The binder covers a patch of helices, strands and loops on a PqqD family protein from Solimonas, a surface that mixes acidic side chains with hydrophobic ones. The binder is a nanobody, with binding loops CDR1, CDR2 and CDR3. All structures and outcomes here come from computation, and none has been tested experimentally.

Target sequence: MNASPQTPAFKASLAKGVTLTRIEGKSVLFSTRTGESYGLNDIGAEMLAKLFAADSLQAAKQIGAEYNAPEAEIHQDLAELVGELAGLKLVEVRK

Starting nanobody: QVQLQESGGGLVQAGGSLRLSCAASGRTYRINAMGWFRQAPGKEREFVATVNWRDGSTVYADFVKGRFTLSRDNAKNMVYLQMNSLKPEDTAVYYCGADTGFIITDEGDYYDYWGQGTQVTVSS

Predicted structure:
């Protein structure tokens, strides 16, 4: 079964005033606007890093190859991750 | 979506052993941790054991006292709970749980998917 193109490709970047750093082996997002910190688990950090380096379709392809998982499902999970982070004003989404 | 299916429960005499299995399917690449909880009638669900899916480290509840061993098979998306030296107070429904969240919470172990449970009954 071919991957569905129903979700368009997107890109994401850190929102203004947000940093992403590694602290004690964990990836941490920090907002200077709110003073809040958010830890990402390893899969979330990997997904975000691949998304930042390319776009959502390329990130889904890379993760799908690594985990032998359907690209369409991974693309949906990338959208879910970015939606959660955008809701916290930690990332911005663009085409 | 992650689905969990437990197996291996049953009736056993005190001092006996059982091995519980939990199979994960679906979006298993999202799993951060899997573990076992149990609930006896009229009691709250309590933690038994967990394994970190990435580094394989395990944590056990104090009442386990080395009687239970948690292991995993990442290739098959399975966790196993070997239960030895079983006591009547180990009688409970045992639930497998999985954590698939992206953001780490300060609330400790947080599991967002659960199996339907498998009954373990230890007779005296």
């Amino acid at each position: 079964m071919n991957a569905s193109p129903q979700t368009p490709a997107f890109k994401a970047s850190l929102a203004k005033g947000v940093t992403l750093t590694r602290i004690e082996g964990k990836s941490v997002l920090f907002s200077t606007r709110t003073g809040e910190s958010y830890g990402l688990n390893d899969i979330g950090a990997e997904m975000l890093a691949k998304l930042f380096a390319a776009d959502s379709l390329q990130a889904a392809k890379q993760i799908g190859a690594e985990y032998n998982a359907p690209e369409a499902e991974i693309h949906q999970d990338l959208a879910e991750l970015v939606g959660e982070l955008a809701g916290l004003k930690l990332v911005e989404v663009r085409k | 979506q992650v689905q969990l299916q437990e197996s291996g429960g049953g009736l056993v005499q005190a001092g006996g052993s059982l091995r519980l299995s939990c199979a994960a399917s679906g979006r298993t690449y999202r799993i951060n941790a899997m573990g076992w909880f149990r609930q006896a009638p009229g009691k709250e669900r309590e933690f038994v054991a967990t394994v970190n899916w990435r580094d394989g480290s395990t944590v056990y509840a104090d009442f386990v006292k080395g009687r239970f061993t948690l292991s995993r098979d990442n290739a098959k998306n399975m966790v196993y709970l070997q239960m030895n030296s079983l006591k009547p107070e180990d009688t409970a429904v045992y639930y497998c749980g999985a954590d698939t969240g992206f953001i780490i919470t300060d609330e400790g172990d947080y599991y967002d998917y659960w199996g339907q449970g498998t009954q373990v009954t230890v007779s005296s």

Residues are numbered sequentially along each chain, without an antibody numbering scheme. Substitutions are always in the binder. Each mutant is built on and compared with the template, the best design so far.

## Mutant 1: position 52

Arginine goes in place of Asn52, a CDR2 residue with no lasting target contact. How does binding compare with the starting template?

Prediction: It binds better, and becomes the template.

Arg52 forms a salt bridge with the target's Asp42 and a hydrogen bond to the backbone of Gly25. The binder's Asn32 also gains hydrogen bonds to the target backbone, and its Arg54 pairs with Glu46. A long, positive side chain probably reaches partners that asparagine cannot.

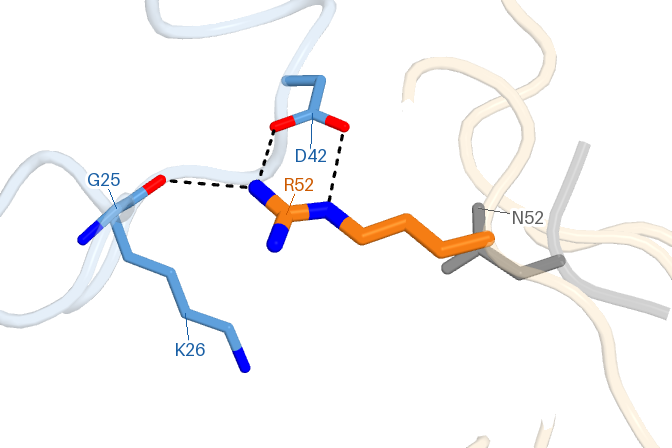
Arginine in place of Asn52 near the target's Gly25 and Asp42, with the old side chain gray, the new one orange and target residues blue. Each close-up shows one of several predicted models, with close polar atoms joined by dashes; the discussion ignores those that don't recur across predictions.

## Mutant 2: positions 29, 30 and 100

This mutant has tryptophan in place of Tyr29, isoleucine in place of Arg30 and valine in place of Thr100. In CDR1, Tyr29 lies against the target's Ile43, Tyr67, Ala69 and Ile74 and hydrogen-bonds to Asp77, while Arg30 pairs with Asp77 and Glu80. Thr100, in CDR3, grazes Ile43. Is this an improvement or a regression?

Prediction: A regression.

Trp29 keeps the hydrogen bond but shifts from the target's Ile43 and Ile74 toward Pro70 and Glu73. Ile30 cannot form salt bridges, and Val100 only brushes Asn41. Altered packing and lost charge may both matter, but their effects cannot be separated.

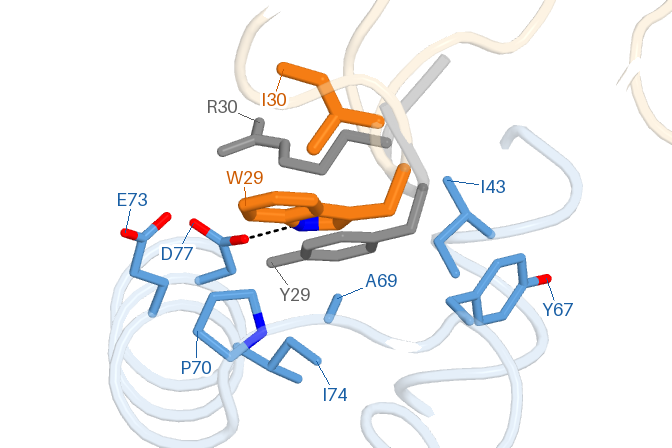
Tryptophan in place of Tyr29 and isoleucine in place of Arg30, with the target's Ile43, Tyr67, Ile74 and Asp77.

## Mutant 3: position 27

Lysine goes in place of Arg27, which forms salt bridges from CDR1 to the target's Glu73 and Asp77. A colleague expects weaker binding. Is that so?

Prediction: No, binding is comparable, and the template keeps arginine.

Lys27 still rests against the target's Glu73 but pairs only with Asp77. Either positive side chain seems to serve here.

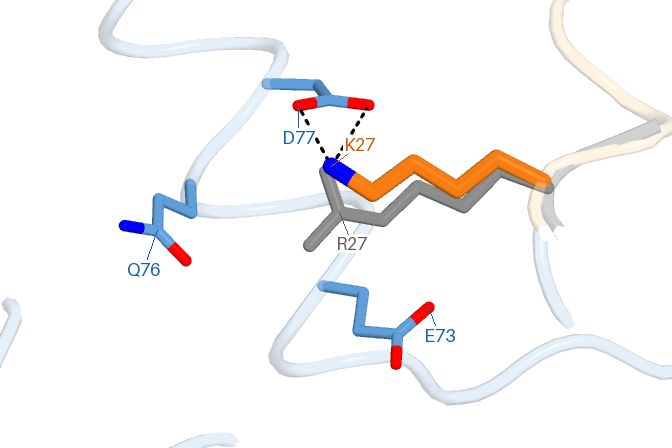
Lysine in place of Arg27, beside the target's Glu73 and Asp77.

## Mutant 4: positions 27, 29 and 54

Now take glutamine in place of Arg27, threonine in place of Tyr29 and glycine in place of Arg54. Arg27 and Tyr29 both engage the target's Asp77 and its surroundings. Arg54, in CDR2, touches Asp42, pairs with Glu46 and hydrogen-bonds to Tyr67. How does this mutant compare with the template?

Prediction: It binds far worse.

The binder cannot be placed reliably, so there are no new contacts to read. Removing positive charges and an aromatic ring together plausibly strips away too much, though no single substitution can be blamed.

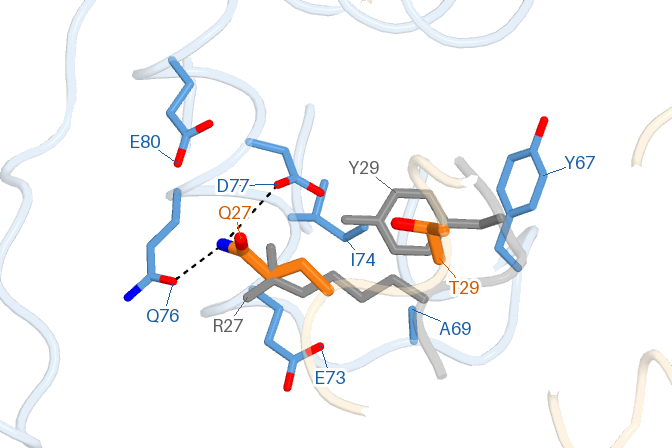
Threonine in place of Tyr29 and glutamine in place of Arg27, with the target's Tyr67, Glu73, Ile74 and Asp77.

## Mutant 5: positions 30, 32 and 54

Here we have tyrosine in place of Arg30, threonine in place of Asn32 and isoleucine in place of Arg54. The arginines pair with target acids, while Asn32, in CDR1, touches Asn41 and hydrogen-bonds to the backbone of Asp42 and Ile43. Does binding gain or lose?

Prediction: It loses heavily.

No dependable arrangement of the complex emerges. Neutral replacements for the arginines probably suit this acidic surface poorly, but the change at position 32 could matter as much.

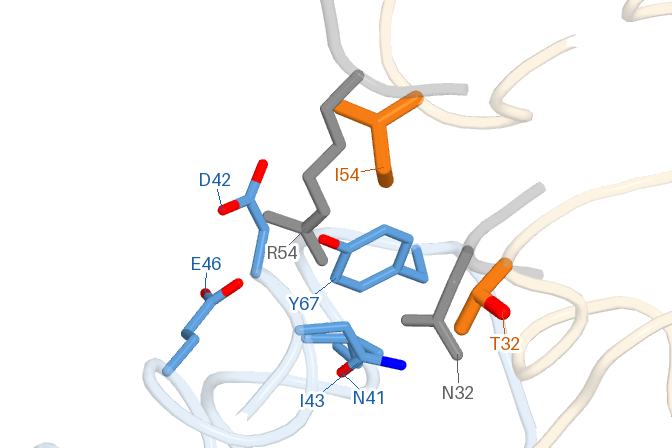
Isoleucine in place of Arg54 and threonine in place of Asn32, with the target's Asn41, Asp42, Glu46 and Tyr67.

## Mutant 6: position 99

Leucine goes in place of Asp99, a CDR3 residue in only light contact with the target's Asn41. Would you side with a colleague who expects poorer binding?

Prediction: Your colleague is right, by a wide margin.

Leu99 has no persistent contact, and the binder's Asn32 loses its hydrogen bond to the target's Ile43 backbone. These small changes hardly explain the drop. Perhaps a polar residue here helps hold the loops in shape.

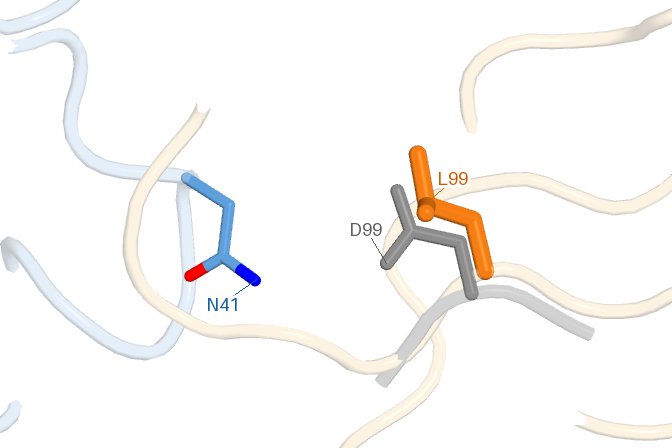
Leucine in place of Asp99, near the target's Asn41.

## Mutant 7: position 29

Consider methionine in place of Tyr29, whose ring sits among the target's Ile43, Tyr67, Ala69 and Ile74 while its hydroxyl bonds to Asp77. How does binding compare?

Prediction: It is much weaker than the template's.

Met29 touches only the target's Ile43 and Ile74, and the binder's Asn32 loses its hydrogen bonds to the backbone. Hydrophobicity alone appears insufficient, as methionine offers neither a broad ring nor a hydrogen-bond donor.

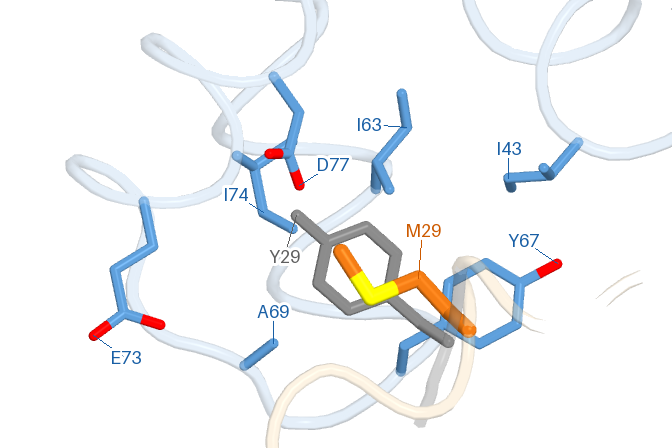
Methionine in place of Tyr29, with the target's Ile43, Tyr67, Ile74 and Asp77.

## Mutant 8: position 30

Lysine goes in place of Arg30, the partner of the target's Asp77 and Glu80. Is this a step forward or back?

Prediction: A long step back.

Lys30 keeps the salt bridge to the target's Asp77, but both it and the binder's Phe102 lose touch with Glu80. Arginine's broad guanidinium group may fit better. Still, the contacts leave the size of the loss unexplained, since the mutant containing uncharged Ile30 suffers less.

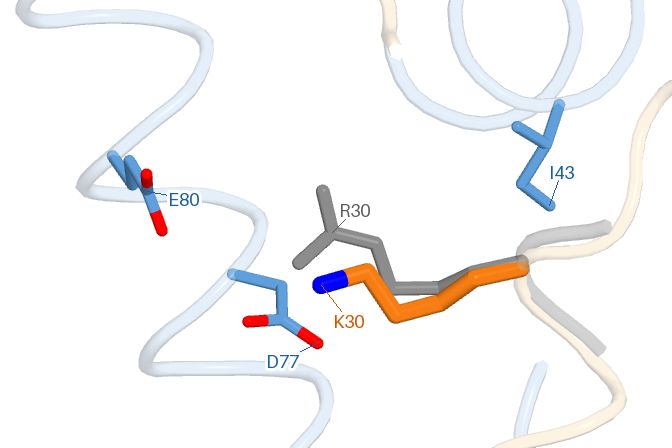
Lysine in place of Arg30, beside the target's Asp77 and Glu80.

## Mutant 9: position 103

Tyrosine goes in place of Ile103, a CDR3 residue resting on the target's Leu85. Suppose a colleague says this weakens binding. Do you agree?

Prediction: No, it binds more strongly, and becomes the template.

Tyr103 spreads across the target's Leu40, Leu81 and Leu85, hydrogen-bonds to Glu84, and bonds through its backbone to Asn41. The ring likely covers the leucine patch more fully while the hydroxyl suits its acidic rim. The binder's Arg30 loses its salt bridge to Glu80, so that pairing appears dispensable.

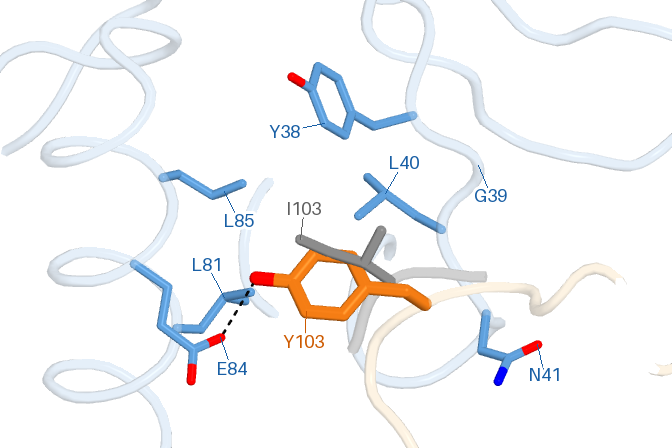
Tyrosine in place of Ile103, with the target's Leu40, Leu81, Glu84 and Leu85.

## Mutant 10: position 32

Histidine goes in place of Asn32, which touches the target's Asn41 and hydrogen-bonds to the backbone of Asp42 and Ile43. How does it fare against the template?

Prediction: It binds far worse.

His32 bonds to the target's Asn41 instead of that backbone. The binder's Arg52 loses its bond to Gly25, and its Arg54 the salt bridge to Glu46. The ring probably cannot reproduce the amide's geometry, and may displace CDR2.

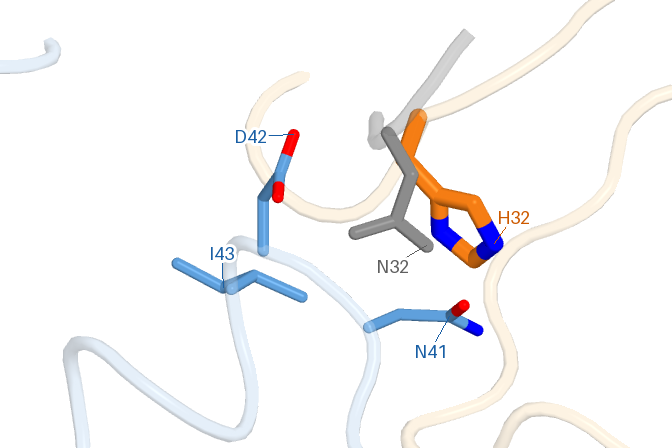
Histidine in place of Asn32, with the target's Asn41, Asp42 and Ile43.

## Mutant 11: position 52

Threonine goes in place of Arg52, which bonds to the target's Gly25 backbone and Asp42 but also sits near the like charge of Arg22. Is that an improvement or a regression?

Prediction: A large regression.

Thr52 only skims the target's Asp42, and the binder's Asp99 loses a hydrogen bond to Asn41. Like the original asparagine, threonine is short and neutral. Arginine's bonds apparently outweigh any repulsion.

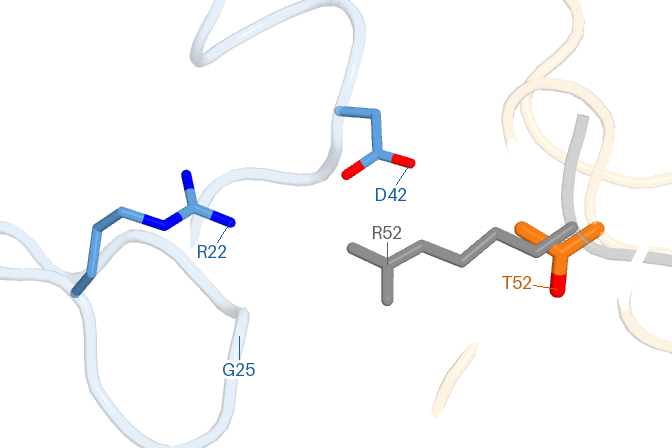
Threonine in place of Arg52, with the target's Arg22, Gly25 and Asp42.

## Mutant 12: positions 27, 99 and 104

This mutant has lysine in place of Arg27, asparagine in place of Asp99 and alanine in place of Ile104. Arg27 pairs with the target's Glu73 and Asp77, and Asp99 hydrogen-bonds to Asn41. Ile104, in CDR3, touches Lys26, Gly39, Leu40 and Asn41, and bonds backbone to backbone with Gly39. Is a colleague justified in expecting weaker binding?

Prediction: No, it binds better, and all three substitutions enter the template.

Lys27 retains the target's Asp77, Asn99 retains Asn41, and Ala104 keeps the backbone bond while touching only Gly39. No contact is added to explain the gain. Shedding a negative charge near an acidic target may help, but Asn99 and Ala104 are never tested alone.

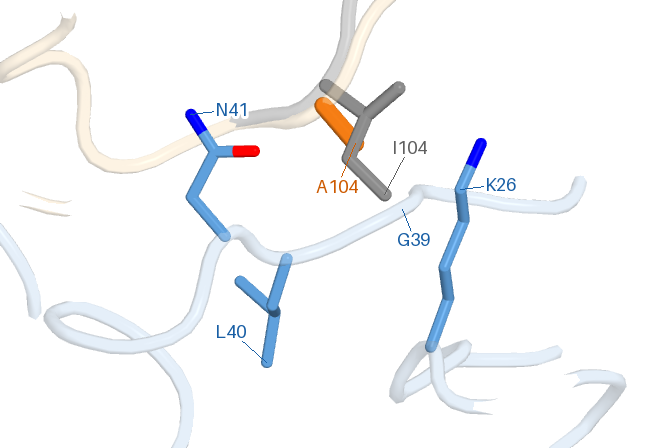
Alanine in place of Ile104, with the target's Lys26, Gly39, Leu40 and Asn41.

## Mutant 13: position 102

Threonine goes in place of Phe102, a CDR3 residue that lies against the target's Met47, Asp77 and Leu81 and bonds backbone to backbone with Asn41. What happens to binding?

Prediction: It falls far below the template's.

Thr102 keeps the backbone bond, but trades the ring's contacts for the target's Gly44. The binder's Tyr103 also loses Leu40 and Glu84. The ring probably fills a hydrophobic hollow and steadies its neighbor.

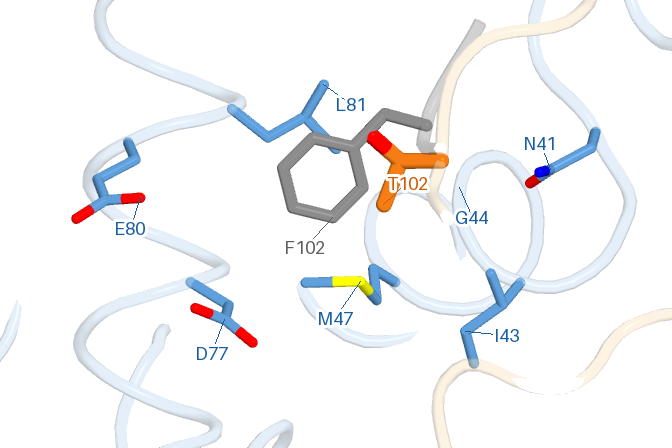
Threonine in place of Phe102, with the target's Asn41, Gly44, Met47 and Leu81.

## Mutant 14: position 32

Now threonine alone goes in place of Asn32, the hydrogen-bond partner of the target's Asp42 and Ile43 backbone. Is this progress or a setback?

Prediction: A severe setback.

Thr32 touches the target's Asn41 and Ile43 but, like histidine, misses the backbone bonds. Asparagine's particular length and amide group seem to matter more than polarity alone.

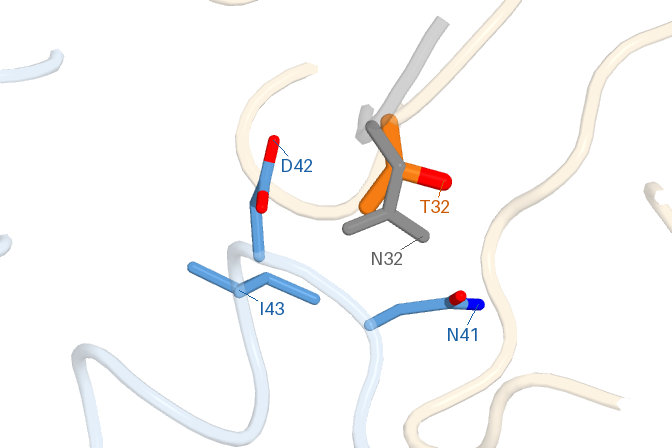
Threonine in place of Asn32, with the target's Asn41, Asp42 and Ile43.

## Mutant 15: position 58

Isoleucine goes in place of Thr58, a CDR2 residue without sustained target contact. A colleague suspects binding will suffer. Will it?

Prediction: No, it is about the same, and the template keeps threonine.

Ile58 also stays clear of the target, which probably explains the indifference.

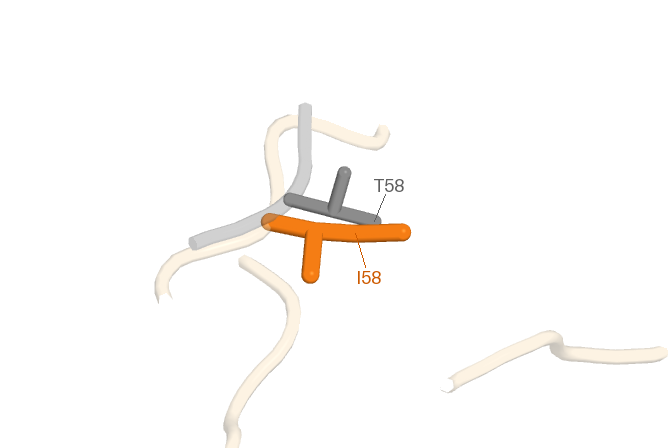
Isoleucine in place of Thr58, with no target residue near enough to draw.

## Mutant 16: position 29

Lysine goes in place of Tyr29, now nestled among the target's Met47, Ile63, Tyr67, Ala69 and Ile74 and hydrogen-bonded to Asp77. How does it compare with the template?

Prediction: It binds far worse.

The complex has no trustworthy placement. Although the target's Asp77 is close, the pocket is largely hydrophobic, and a flexible, charged chain is probably a poor substitute for the ring.

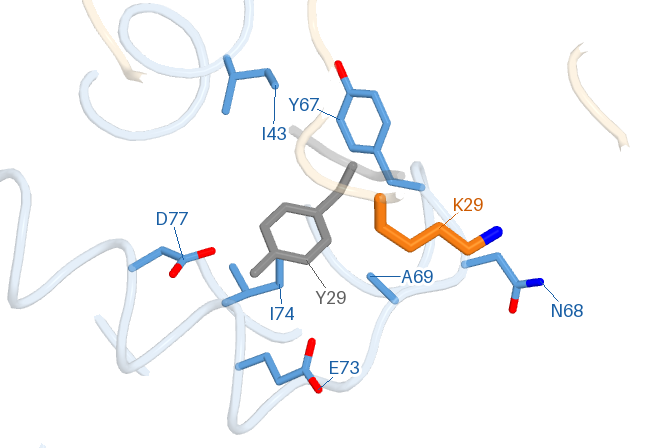
Lysine in place of Tyr29, with the target's Ile43, Tyr67, Ile74 and Asp77.

## What the target wants

The best design is mutant 12, which carries Lys27, Arg52, Asn99, Tyr103 and Ala104. It is predicted to bind far better than the starting nanobody, with a confidently modelled interface.

Final sequence: QVQLQESGGGLVQAGGSLRLSCAASGKTYRINAMGWFRQAPGKEREFVATVRWRDGSTVYADFVKGRFTLSRDNAKNMVYLQMNSLKPEDTAVYYCGANTGFYATDEGDYYDYWGQGTQVTVSS

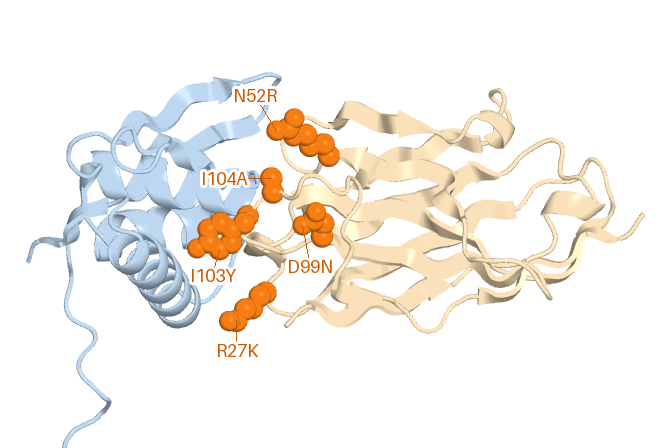
The final complex, with the target pale blue, the binder pale orange and the side chains that differ from the start as orange spheres.

The predictions favor aromatic binder residues on the hydrophobic patches: Tyr29 near the target's Tyr67 and Ile74, Phe102 against Met47 and Leu81, and Tyr103 over the leucines. Each tyrosine also reaches a neighboring acid with its hydroxyl.

They favor positive charge opposite the target's acids, with the binder's Arg52 at Asp42, Arg30 at Asp77, and either lysine or arginine at position 27. Arg54, facing Glu46, looks worth keeping, though it is only replaced in combination.

Around the target's Asn41, they favor precise hydrogen bonding from the binder's Asn32, a small polar residue at 99 and the CDR3 backbone. Alanine suffices at 104 in the final combination, and position 58 tolerates isoleucine.

They disfavor giving up the rings at binder positions 29 and 102, lysine at 30, histidine or threonine at 32, a short neutral side chain at 52, and leucine at 99.